# Designing a minibinder for a Sphingobacteriaceae CAAX protease

Target, CAAX protease from Sphingobacteriaceae: MKYQQLEQFISKPRLDRFLIACGNSKTKAQKLYKINLRVSQEPYPLLNLFEIFIRNAINAQMIVQFADADWIVNQKAHFMSNPSLSRSRFQMRHSVQNAEAAIRRKGAAVTAGKVIAEQTFGFWTSLFETHHFRLIGGAPLTCFANKPAVENRSSIAAKLNDIRQFRNRVYHNEPICFLNCNPPGIRTGFMTRFQI

Starting binder: MDDEERRRREEEEEEMEKLKRLFKFLIFILELLYDLVEFVAGPDDPDPDGGEDDKDRREGLKALRKLLKAIARVYNAIDKAYEEIKKLFDKD

A model of the two together, with the target as the first chain:
Amino acid sequence: MKYQQLEQFISKPRLDRFLIACGNSKTKAQKLYKINLRVSQEPYPLLNLFEIFIRNAINAQMIVQFADADWIVNQKAHFMSNPSLSRSRFQMRHSVQNAEAAIRRKGAAVTAGKVIAEQTFGFWTSLFETHHFRLIGGAPLTCFANKPAVENRSSIAAKLNDIRQFRNRVYHNEPICFLNCNPPGIRTGFMTRFQI
Amino acid sequence: MDDEERRRREEEEEEMEKLKRLFKFLIFILELLYDLVEFVAGPDDPDPDGGEDDKDRREGLKALRKLLKAIARVYNAIDKAYEEIKKLFDKD
Repeated sequence: MKYQQLEQFISKPRLDRFLIACGNSKTKAQKLYKINLRVSQEPYPLLNLFEIFIRNAINAQMIVQFADADWIVNQKAHFMSNPSLSRSRFQMRHSVQNAEAAIRRKGAAVTAGKVIAEQTFGFWTSLFETHHFRLIGGAPLTCFANKPAVENRSSIAAKLNDIRQFRNRVYHNEPICFLNCNPPGIRTGFMTRFQI
Repeated sequence: MDDEERRRREEEEEEMEKLKRLFKFLIFILELLYDLVEFVAGPDDPDPDGGEDDKDRREGLKALRKLLKAIARVYNAIDKAYEEIKKLFDKD
């Protein structure tokens, strides 16, 4: 495919970013564009699967904590209404109330499963924030039963937040090659796999 | 040396560094995903004959291992793409 044909299918300003990155080599710009297109599709399905997996793992521990499969609807009146949450304007309670309202607008009966399905990844990661975490007995952390001893509420919360912020940036940006990001420090062993 | 040529080279280098940082960040995020999933599942499969009380746990762990394999596959695809990009900018 020639560069001019590629310009017909995508915007010139977007394609010109590849050209600039490649020192005005159209051949390199085409190759970089194709690589970016291939890579851009990989994270989204994986992030969606991961979010469902983590949500279900956390929910299982919340069920144990409250001895209640319906904790998400029943705790609106309990921990989600604790006066200590007034500074956050009871965001978690409101997220549940909004989900219930949306379900009723669809003409469906409210169930815990439907309310869970309505929640964003941010709802589940917020359970690791100190003001929520202390009210729920630290239950979300117990889903990570095989974590190294150095991992705690704070380190897990930071990891989940890094994933959430990445998801939000990638969801709104194209092409992925040119996302402006400043990654956190990379673990020493991480680069060993990519010896060059 | 032409000032326009120097500016163009600086812009090319800047864009290449942004691209390198992006790929390192993608790999970092994939490592976080892998670690968090492994923190739930562990490095080894639990005893598959651990009794009927463990059935739901074993089915959950099978799903976890499928997710770990998917993360590893995407990780290798991104690594391959990074090597291809490095070759685009290598000299013979």

All structures and binding effects described here were computed, and would need experiments to confirm them.

## The first helix and its neighbours

Candidate 1 changed binder Phe25 to Trp, Glu31 to Gln, Leu33 to Tyr and Leu36 to Arg, and predicted binding was far weaker than for the starting design, which remained the reference. The binder adopted a different pose. Its Leu33 and Leu36 had occupied a hydrophobic patch around target Phe50; Tyr33 lay against target Phe53, Ala57 and Cys143 instead, and Arg36 found no stable partner. Gln31 lost the salt bridge to target Arg187, and Trp25 moved from target Phe166, Cys181 and Pro183 to Lys159. Polar groups probably suited the patch poorly, though no single change could be blamed.

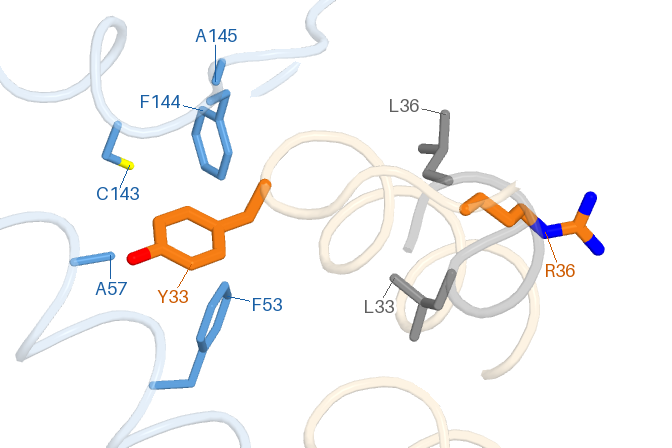
Leu33 to Tyr and Leu36 to Arg near target Phe53, Ala57 and Cys143, with the old binder overlaid on the new pose, old side chains gray, new ones orange and target residues blue. Here and below, any dashes link polar atoms that lie close in one sampled model; the discussion ignores those that don't recur across predictions.

In candidate 2, the expected effect on affinity of binder Leu19 to Phe, Ile27 to Met, Leu67 to Phe and Ile71 to Val was detrimental. Phe19 additionally reached target Val39, Phe67 added target Leu46, and Met27 traded target Phe190 for Ile186, Met191 and Phe194. The shorter Val71 only grazed target Leu46. The pose shifted, so the new contacts may have come at the expense of overall fit.

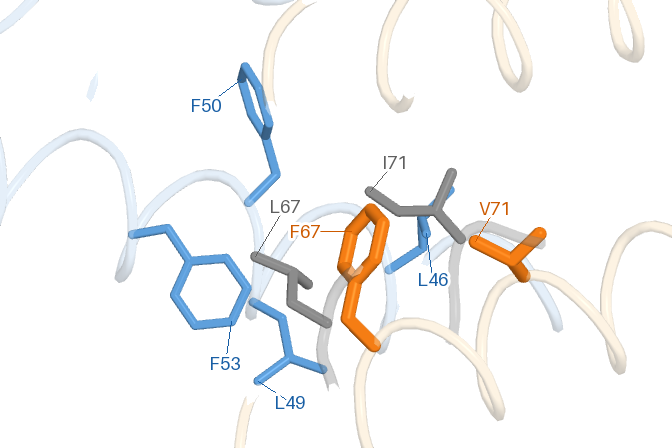
Leu67 to Phe and Ile71 to Val beside target Leu46, Leu49, Phe50 and Phe53.

With binder Glu12 changed to Arg, candidate 3 was predicted to engage the target worse than the reference. Glu12 had only brushed target Ala21, Cys22 and Gly23, and Arg12 held nothing as the pose shifted. Those faint contacts did not explain the loss, though the charge reversal may have mattered.

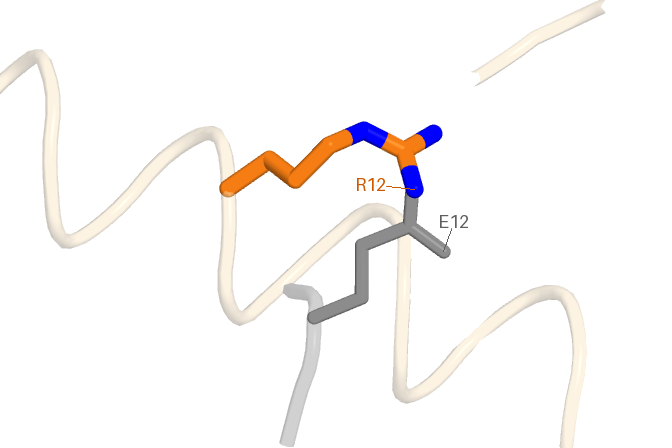
Glu12 to Arg, with the old binder overlaid on the new pose and no target residue close enough to draw.

## The hydrophobic patch and adjoining loop

Candidate 4, binder Phe39 to Gln, was a far worse binder in the prediction. Near the end of the first helix, Phe39 had rested against target Phe144, Lys147, Pro148, Glu151 and Ile156, with backbone hydrogen bonds to target Ala145 and Asn146. Gln39 merely skimmed this loop, and the pose shifted. The ring's broad surface probably helped hold the backbone in place for those bonds.

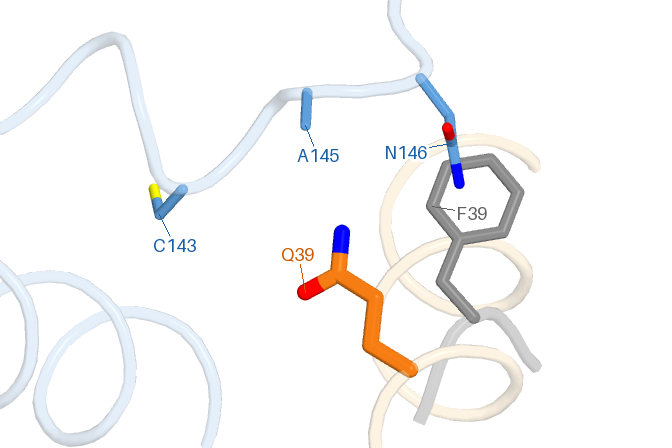
Phe39 to Gln near target Cys143, Ala145 and Asn146, with the old binder overlaid on the new pose.

Candidate 5 changed binder Leu36 to Gln, and computed binding was much weaker than the reference. Leu36 had nestled among target Phe50, Phe144, Ile156, Lys159 and Leu160. Gln36, in a different pose, made only glancing contacts. Burying an amide without hydrogen-bond partners is costly, which suggested that this site needed a nonpolar residue and agreed with the earlier Arg36 result.

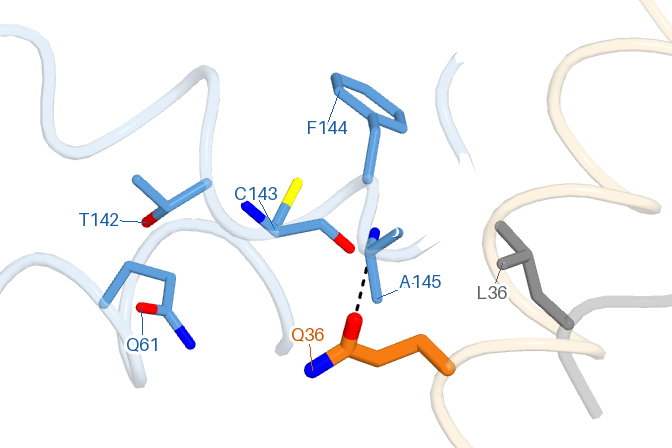
Leu36 to Gln near target Gln61, Thr142, Cys143 and Ala145, with the old binder overlaid on the new pose.

For candidate 6, the predicted effect of binder Leu33 to Arg on affinity was unfavourable. Leu33 had been surrounded by target Leu46, Leu47, Phe50 and Ile163. The binder settled differently, with Arg33 against target Ala57 and hydrogen-bonded to the backbone of target Cys143. The hydrophobic site apparently could not accommodate a charge.

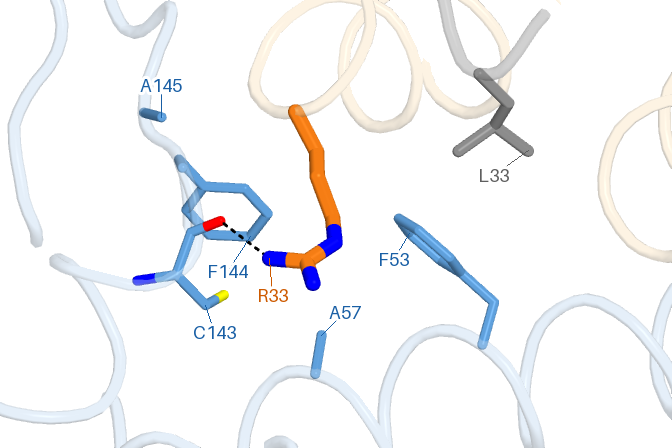
Leu33 to Arg near target Phe53, Ala57 and Cys143, with the old binder overlaid on the new pose.

## Along both helices

With binder Leu19 changed to Met, candidate 7 was expected to engage the target about as well as the reference. Both side chains touched target Cys177, consistent with an exchange of similarly sized nonpolar residues. The change was not adopted.

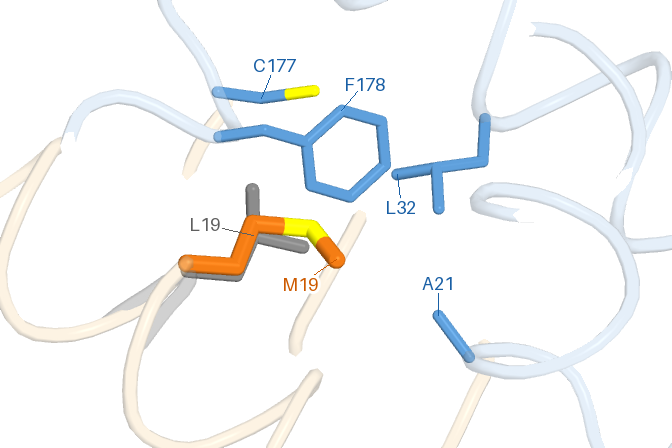
Leu19 to Met near target Ala21, Leu32, Cys177 and Phe178.

Candidate 8 combined binder Phe28 to Leu, Ala41 to Pro, Leu67 to Val and Ala81 to Phe, and was modelled as a worse binder. Leu28 left target Pro184 for Lys159 and Ile163. Pro41, which has no backbone NH, lost the hydrogen bond that Ala41 had made to target Asn146. Val67 kept target Leu49 and Phe53, while Phe81 leaned on target Ile35 and Val39. The pose shifted and binder positions 19 and 22 left target Cys177, but the individual effects could not be separated.

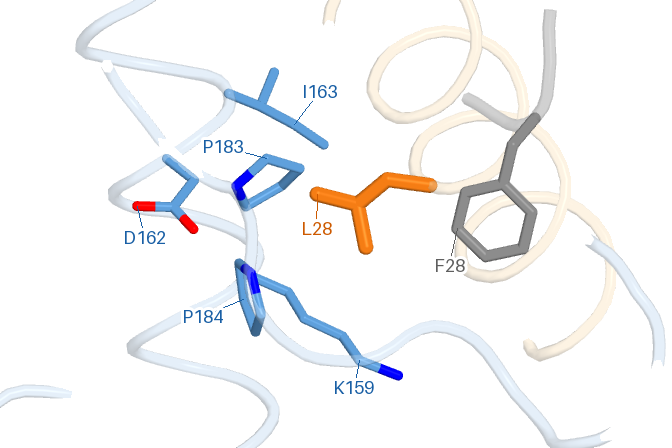
Phe28 to Leu among target Lys159, Asp162, Ile163 and Pro184, with the old binder overlaid on the new pose.

Candidate 9 changed binder Phe39 to Trp, and predicted binding improved relative to the reference. Trp39 preserved the loop contacts and backbone hydrogen bonds of Phe39, added contact with target Asn146 and Lys159, and made a further backbone hydrogen bond to that Asn146. The larger ring probably covered the loop more completely, outweighing losses elsewhere such as the salt bridge from binder Glu31. This design became the reference.

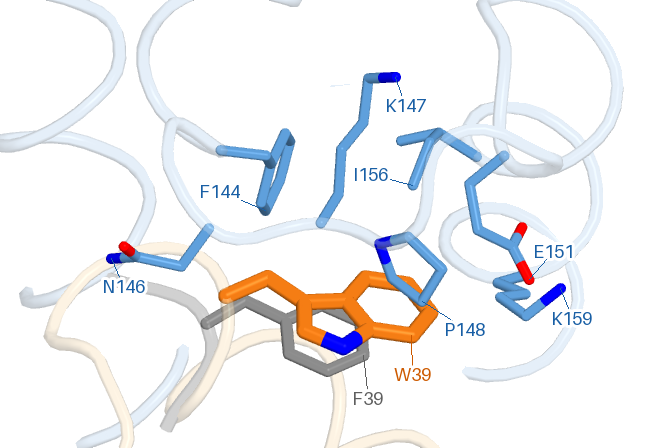
Phe39 to Trp against target Phe144, Asn146, Lys147, Pro148, Glu151, Ile156 and Lys159.

In candidate 10, the computed effect on affinity of binder Leu19 to Met, Phe28 to Arg, Leu33 to Met and Ile71 to Leu was beneficial. Arg28 retained contact with target Pro184 and formed a salt bridge with target Asp162. Met33 stayed in the hydrophobic site and regained target Leu47, Met19 added target Leu32, and Leu71 kept target Leu46 and Phe194. Salt bridges also appeared from binder Glu12, Glu31 and Asp35 to target Lys28, Arg187 and Arg193, respectively. Charge pairing and flexible nonpolar packing may both have helped, but the gain belonged to the set. All four changes joined Trp39 in the new reference.

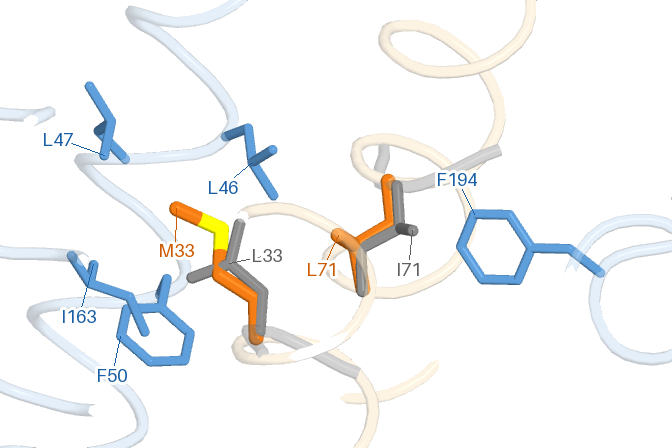
Leu33 to Met and Ile71 to Leu among target Leu46, Leu47, Phe50, Ile163 and Phe194.

## The edges of the interface

With binder Glu4 changed to Leu, candidate 11 was predicted to engage the target about as well as the reference. Neither residue, near the start of the first helix, made lasting contact with the target, so the added hydrophobic surface presumably went unused. Glu4 was retained.

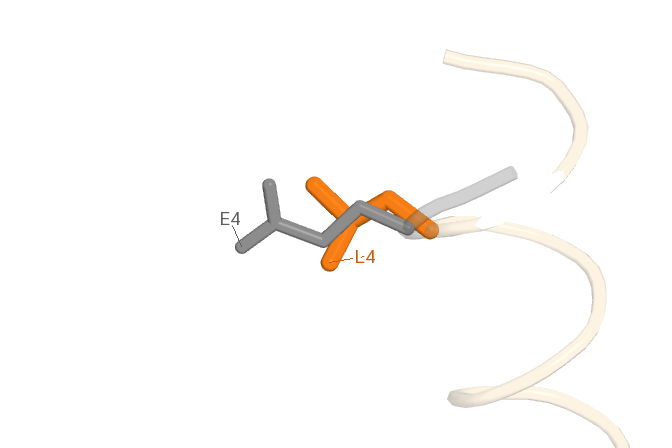
Glu4 to Leu, with no target residue close enough to draw.

Candidate 12 carried binder Phe25 to Leu, Leu68 to Phe, Lys69 to Tyr and Ala81 to Arg, and was expected to be a far worse binder. Leu25 kept target Cys181 but exchanged Pro183 for Phe166. Phe68 and Tyr69 both reached target Phe194, while Arg81 lost the light contact Ala81 had with target Ile35, Arg38 and Val39. The salt bridges from binder Glu12 and Glu31 disappeared. Losing the ring at 25 or placing a positive charge near target Arg38 may have hurt, but neither was tested alone.

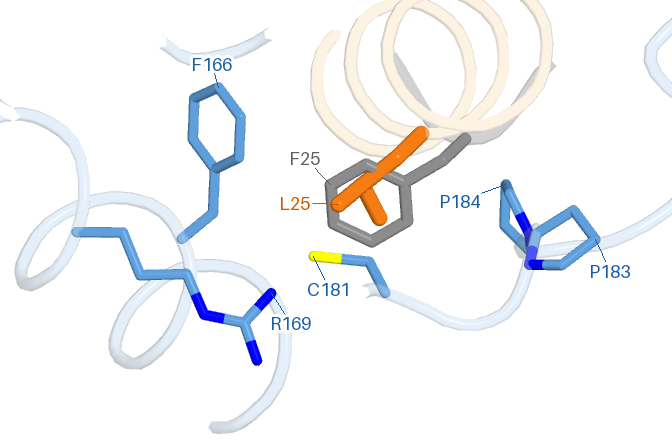
Phe25 to Leu near target Phe166, Cys181, Pro183 and Pro184.

Candidate 13 changed binder Glu31 to Asp, and modelled binding was essentially unchanged. Glu31 had touched target Phe190 and formed a salt bridge with target Arg187, and the shorter Asp31 maintained neither. That bridge seemed to contribute little, and the reference stayed as it was.

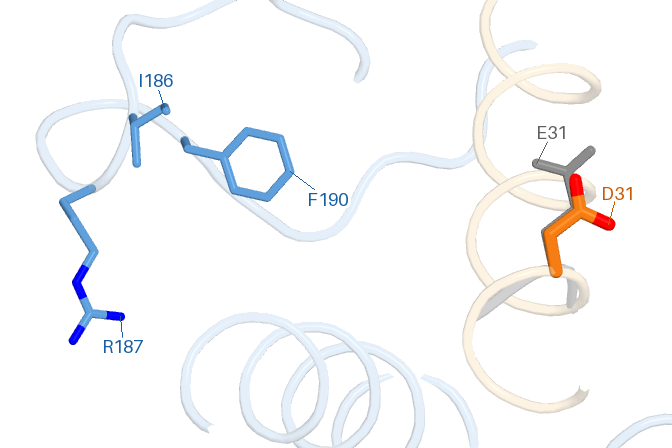
Glu31 to Asp beside target Ile186, Arg187 and Phe190.

For candidate 14, no appreciable effect on affinity was expected from binder Glu31 to Lys. Lys31 had no stable partner, and binder Asp35 also lost its bridges to target Arg187 and Arg193. Tolerance of a reversed charge suggested that these pairs were dispensable, perhaps because water competes for exposed charges. Glu31 was kept.

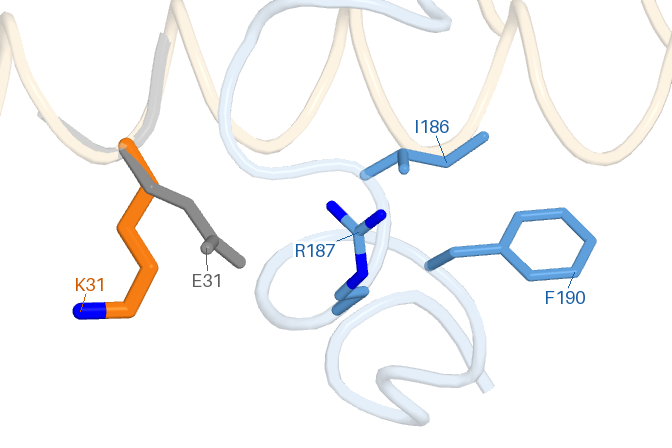
Glu31 to Lys beside target Ile186, Arg187 and Phe190.

## The second helix and the end of the first

With binder Arg21 changed to Phe, Leu67 to Ile, Tyr75 to Arg and Ile85 to Trp, candidate 15 was predicted to engage the target less well than the reference. Ile67 preserved the contacts with target Leu49, Phe50 and Phe53. However, Phe21 gave up target Pro183, Arg75 lost the hold Tyr75 had on target Phe190 and Met191, and Trp85 only brushed target Leu32 and Ile35, where Ile85 had fitted. The loss plausibly arose among those three positions.

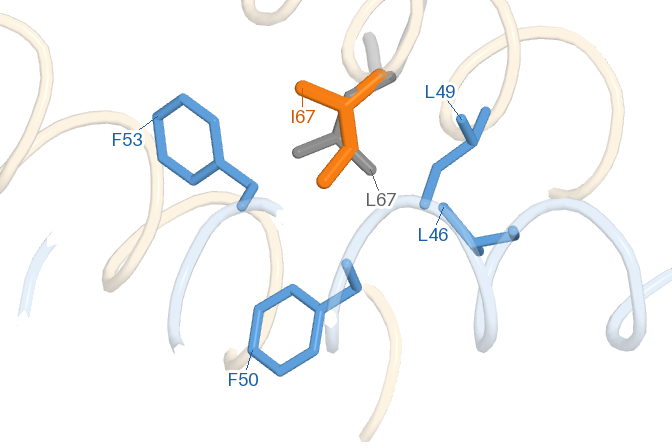
Leu67 to Ile beside target Leu46, Leu49, Phe50 and Phe53.

Candidate 16, with binder Val37 to Leu, Trp39 to Ile, Val74 to Trp and Tyr75 to Lys, was computed to be a far worse binder. Leu37 kept target Phe50 and Phe53, and Trp74 added target Pro43 and Phe166. Ile39 retained the backbone pairing with the loop but no longer reached target Pro148, Glu151 or Lys159, and Lys75 lost target Phe190 and Met191. Removing two aromatic side chains was a likely cause, although the four changes were not separated.

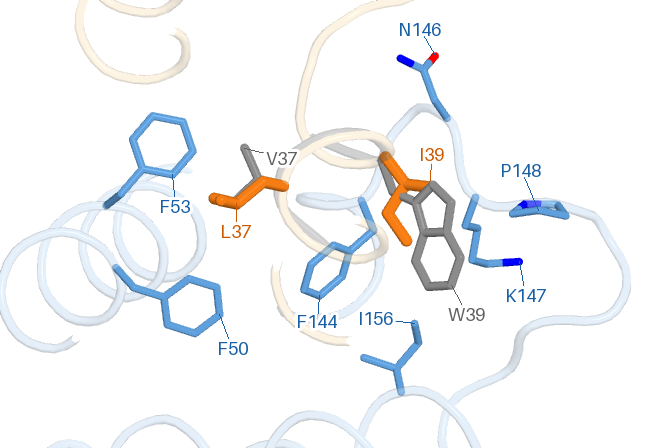
Trp39 to Ile and Val37 to Leu near target Phe50, Phe53, Phe144, Asn146, Lys147 and Pro148.

Candidate 17 changed binder Ala41 to Arg, and predicted binding stayed about level with the reference. Ala41 had only grazed target Asn146. Arg41 hydrogen-bonded to the backbones of target Thr142 and Cys143 and lay against target Ala145. Meanwhile binder Trp39 lost a hydrogen bond to target Asn146 and binder Val40 left target Cys143, so gains and losses may have cancelled. The change was not carried forward.

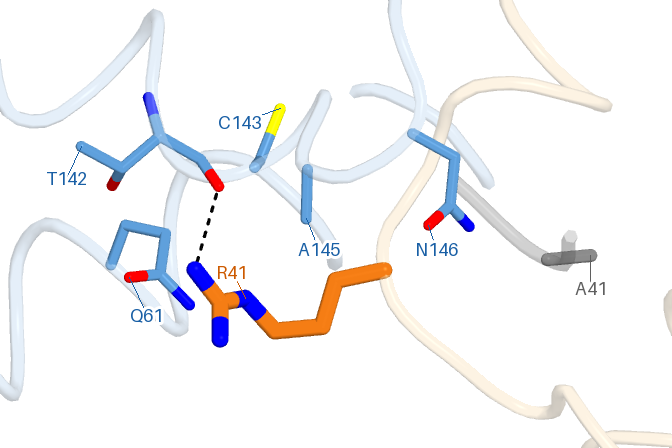
Ala41 to Arg near target Thr142, Cys143, Ala145 and Asn146, with the old binder overlaid on the new pose.

## The whole interface

Candidate 10 was the best design overall, carrying Leu19 to Met, Phe28 to Arg, Leu33 to Met, Phe39 to Trp and Ile71 to Leu. It was predicted to bind far better than the starting design, with a confidently modelled interface.

Final binder: MDDEERRRREEEEEEMEKMKRLFKFLIRILELMYDLVEWVAGPDDPDPDGGEDDKDRREGLKALRKLLKALARVYNAIDKAYEEIKKLFDKD

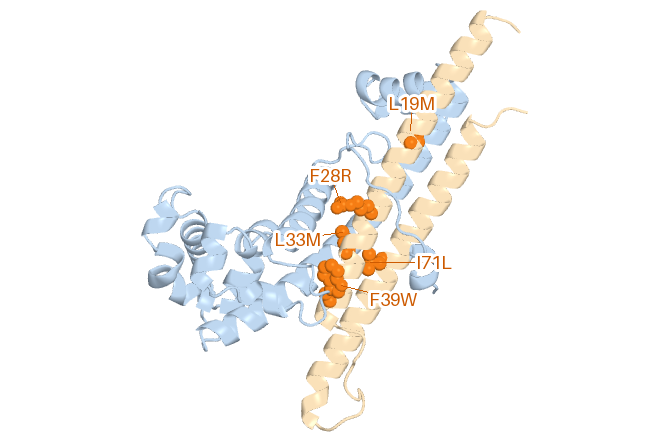
The final complex, with the target pale blue, the binder pale orange and side chains that differ from the start shown as orange spheres.

The predictions favoured a large aromatic residue at binder position 39, spread over the target loop from Phe144 to Glu151 and accompanied by backbone hydrogen bonds. Trp was preferred to Phe, and Gln was strongly disfavoured. They also favoured nonpolar side chains in the patch around target Phe50: Leu at binder position 36 and Met or Leu at 33. Gln at 36 and Arg at 33 each displaced the binder.

Evidence from combined changes was less certain. It supported Arg at binder position 28 opposite target Asp162, and keeping binder Phe25, Tyr75 and Ile85 against their nonpolar partners. Binder positions 4, 19, 31 and 41 tolerated the single changes tried, whereas Glu was preferred to Arg at 12. Overall, the predictions argued against placing polar groups in the hydrophobic patch, shrinking the ring on the loop, or assuming that extra bulk or peripheral polar contacts would strengthen binding.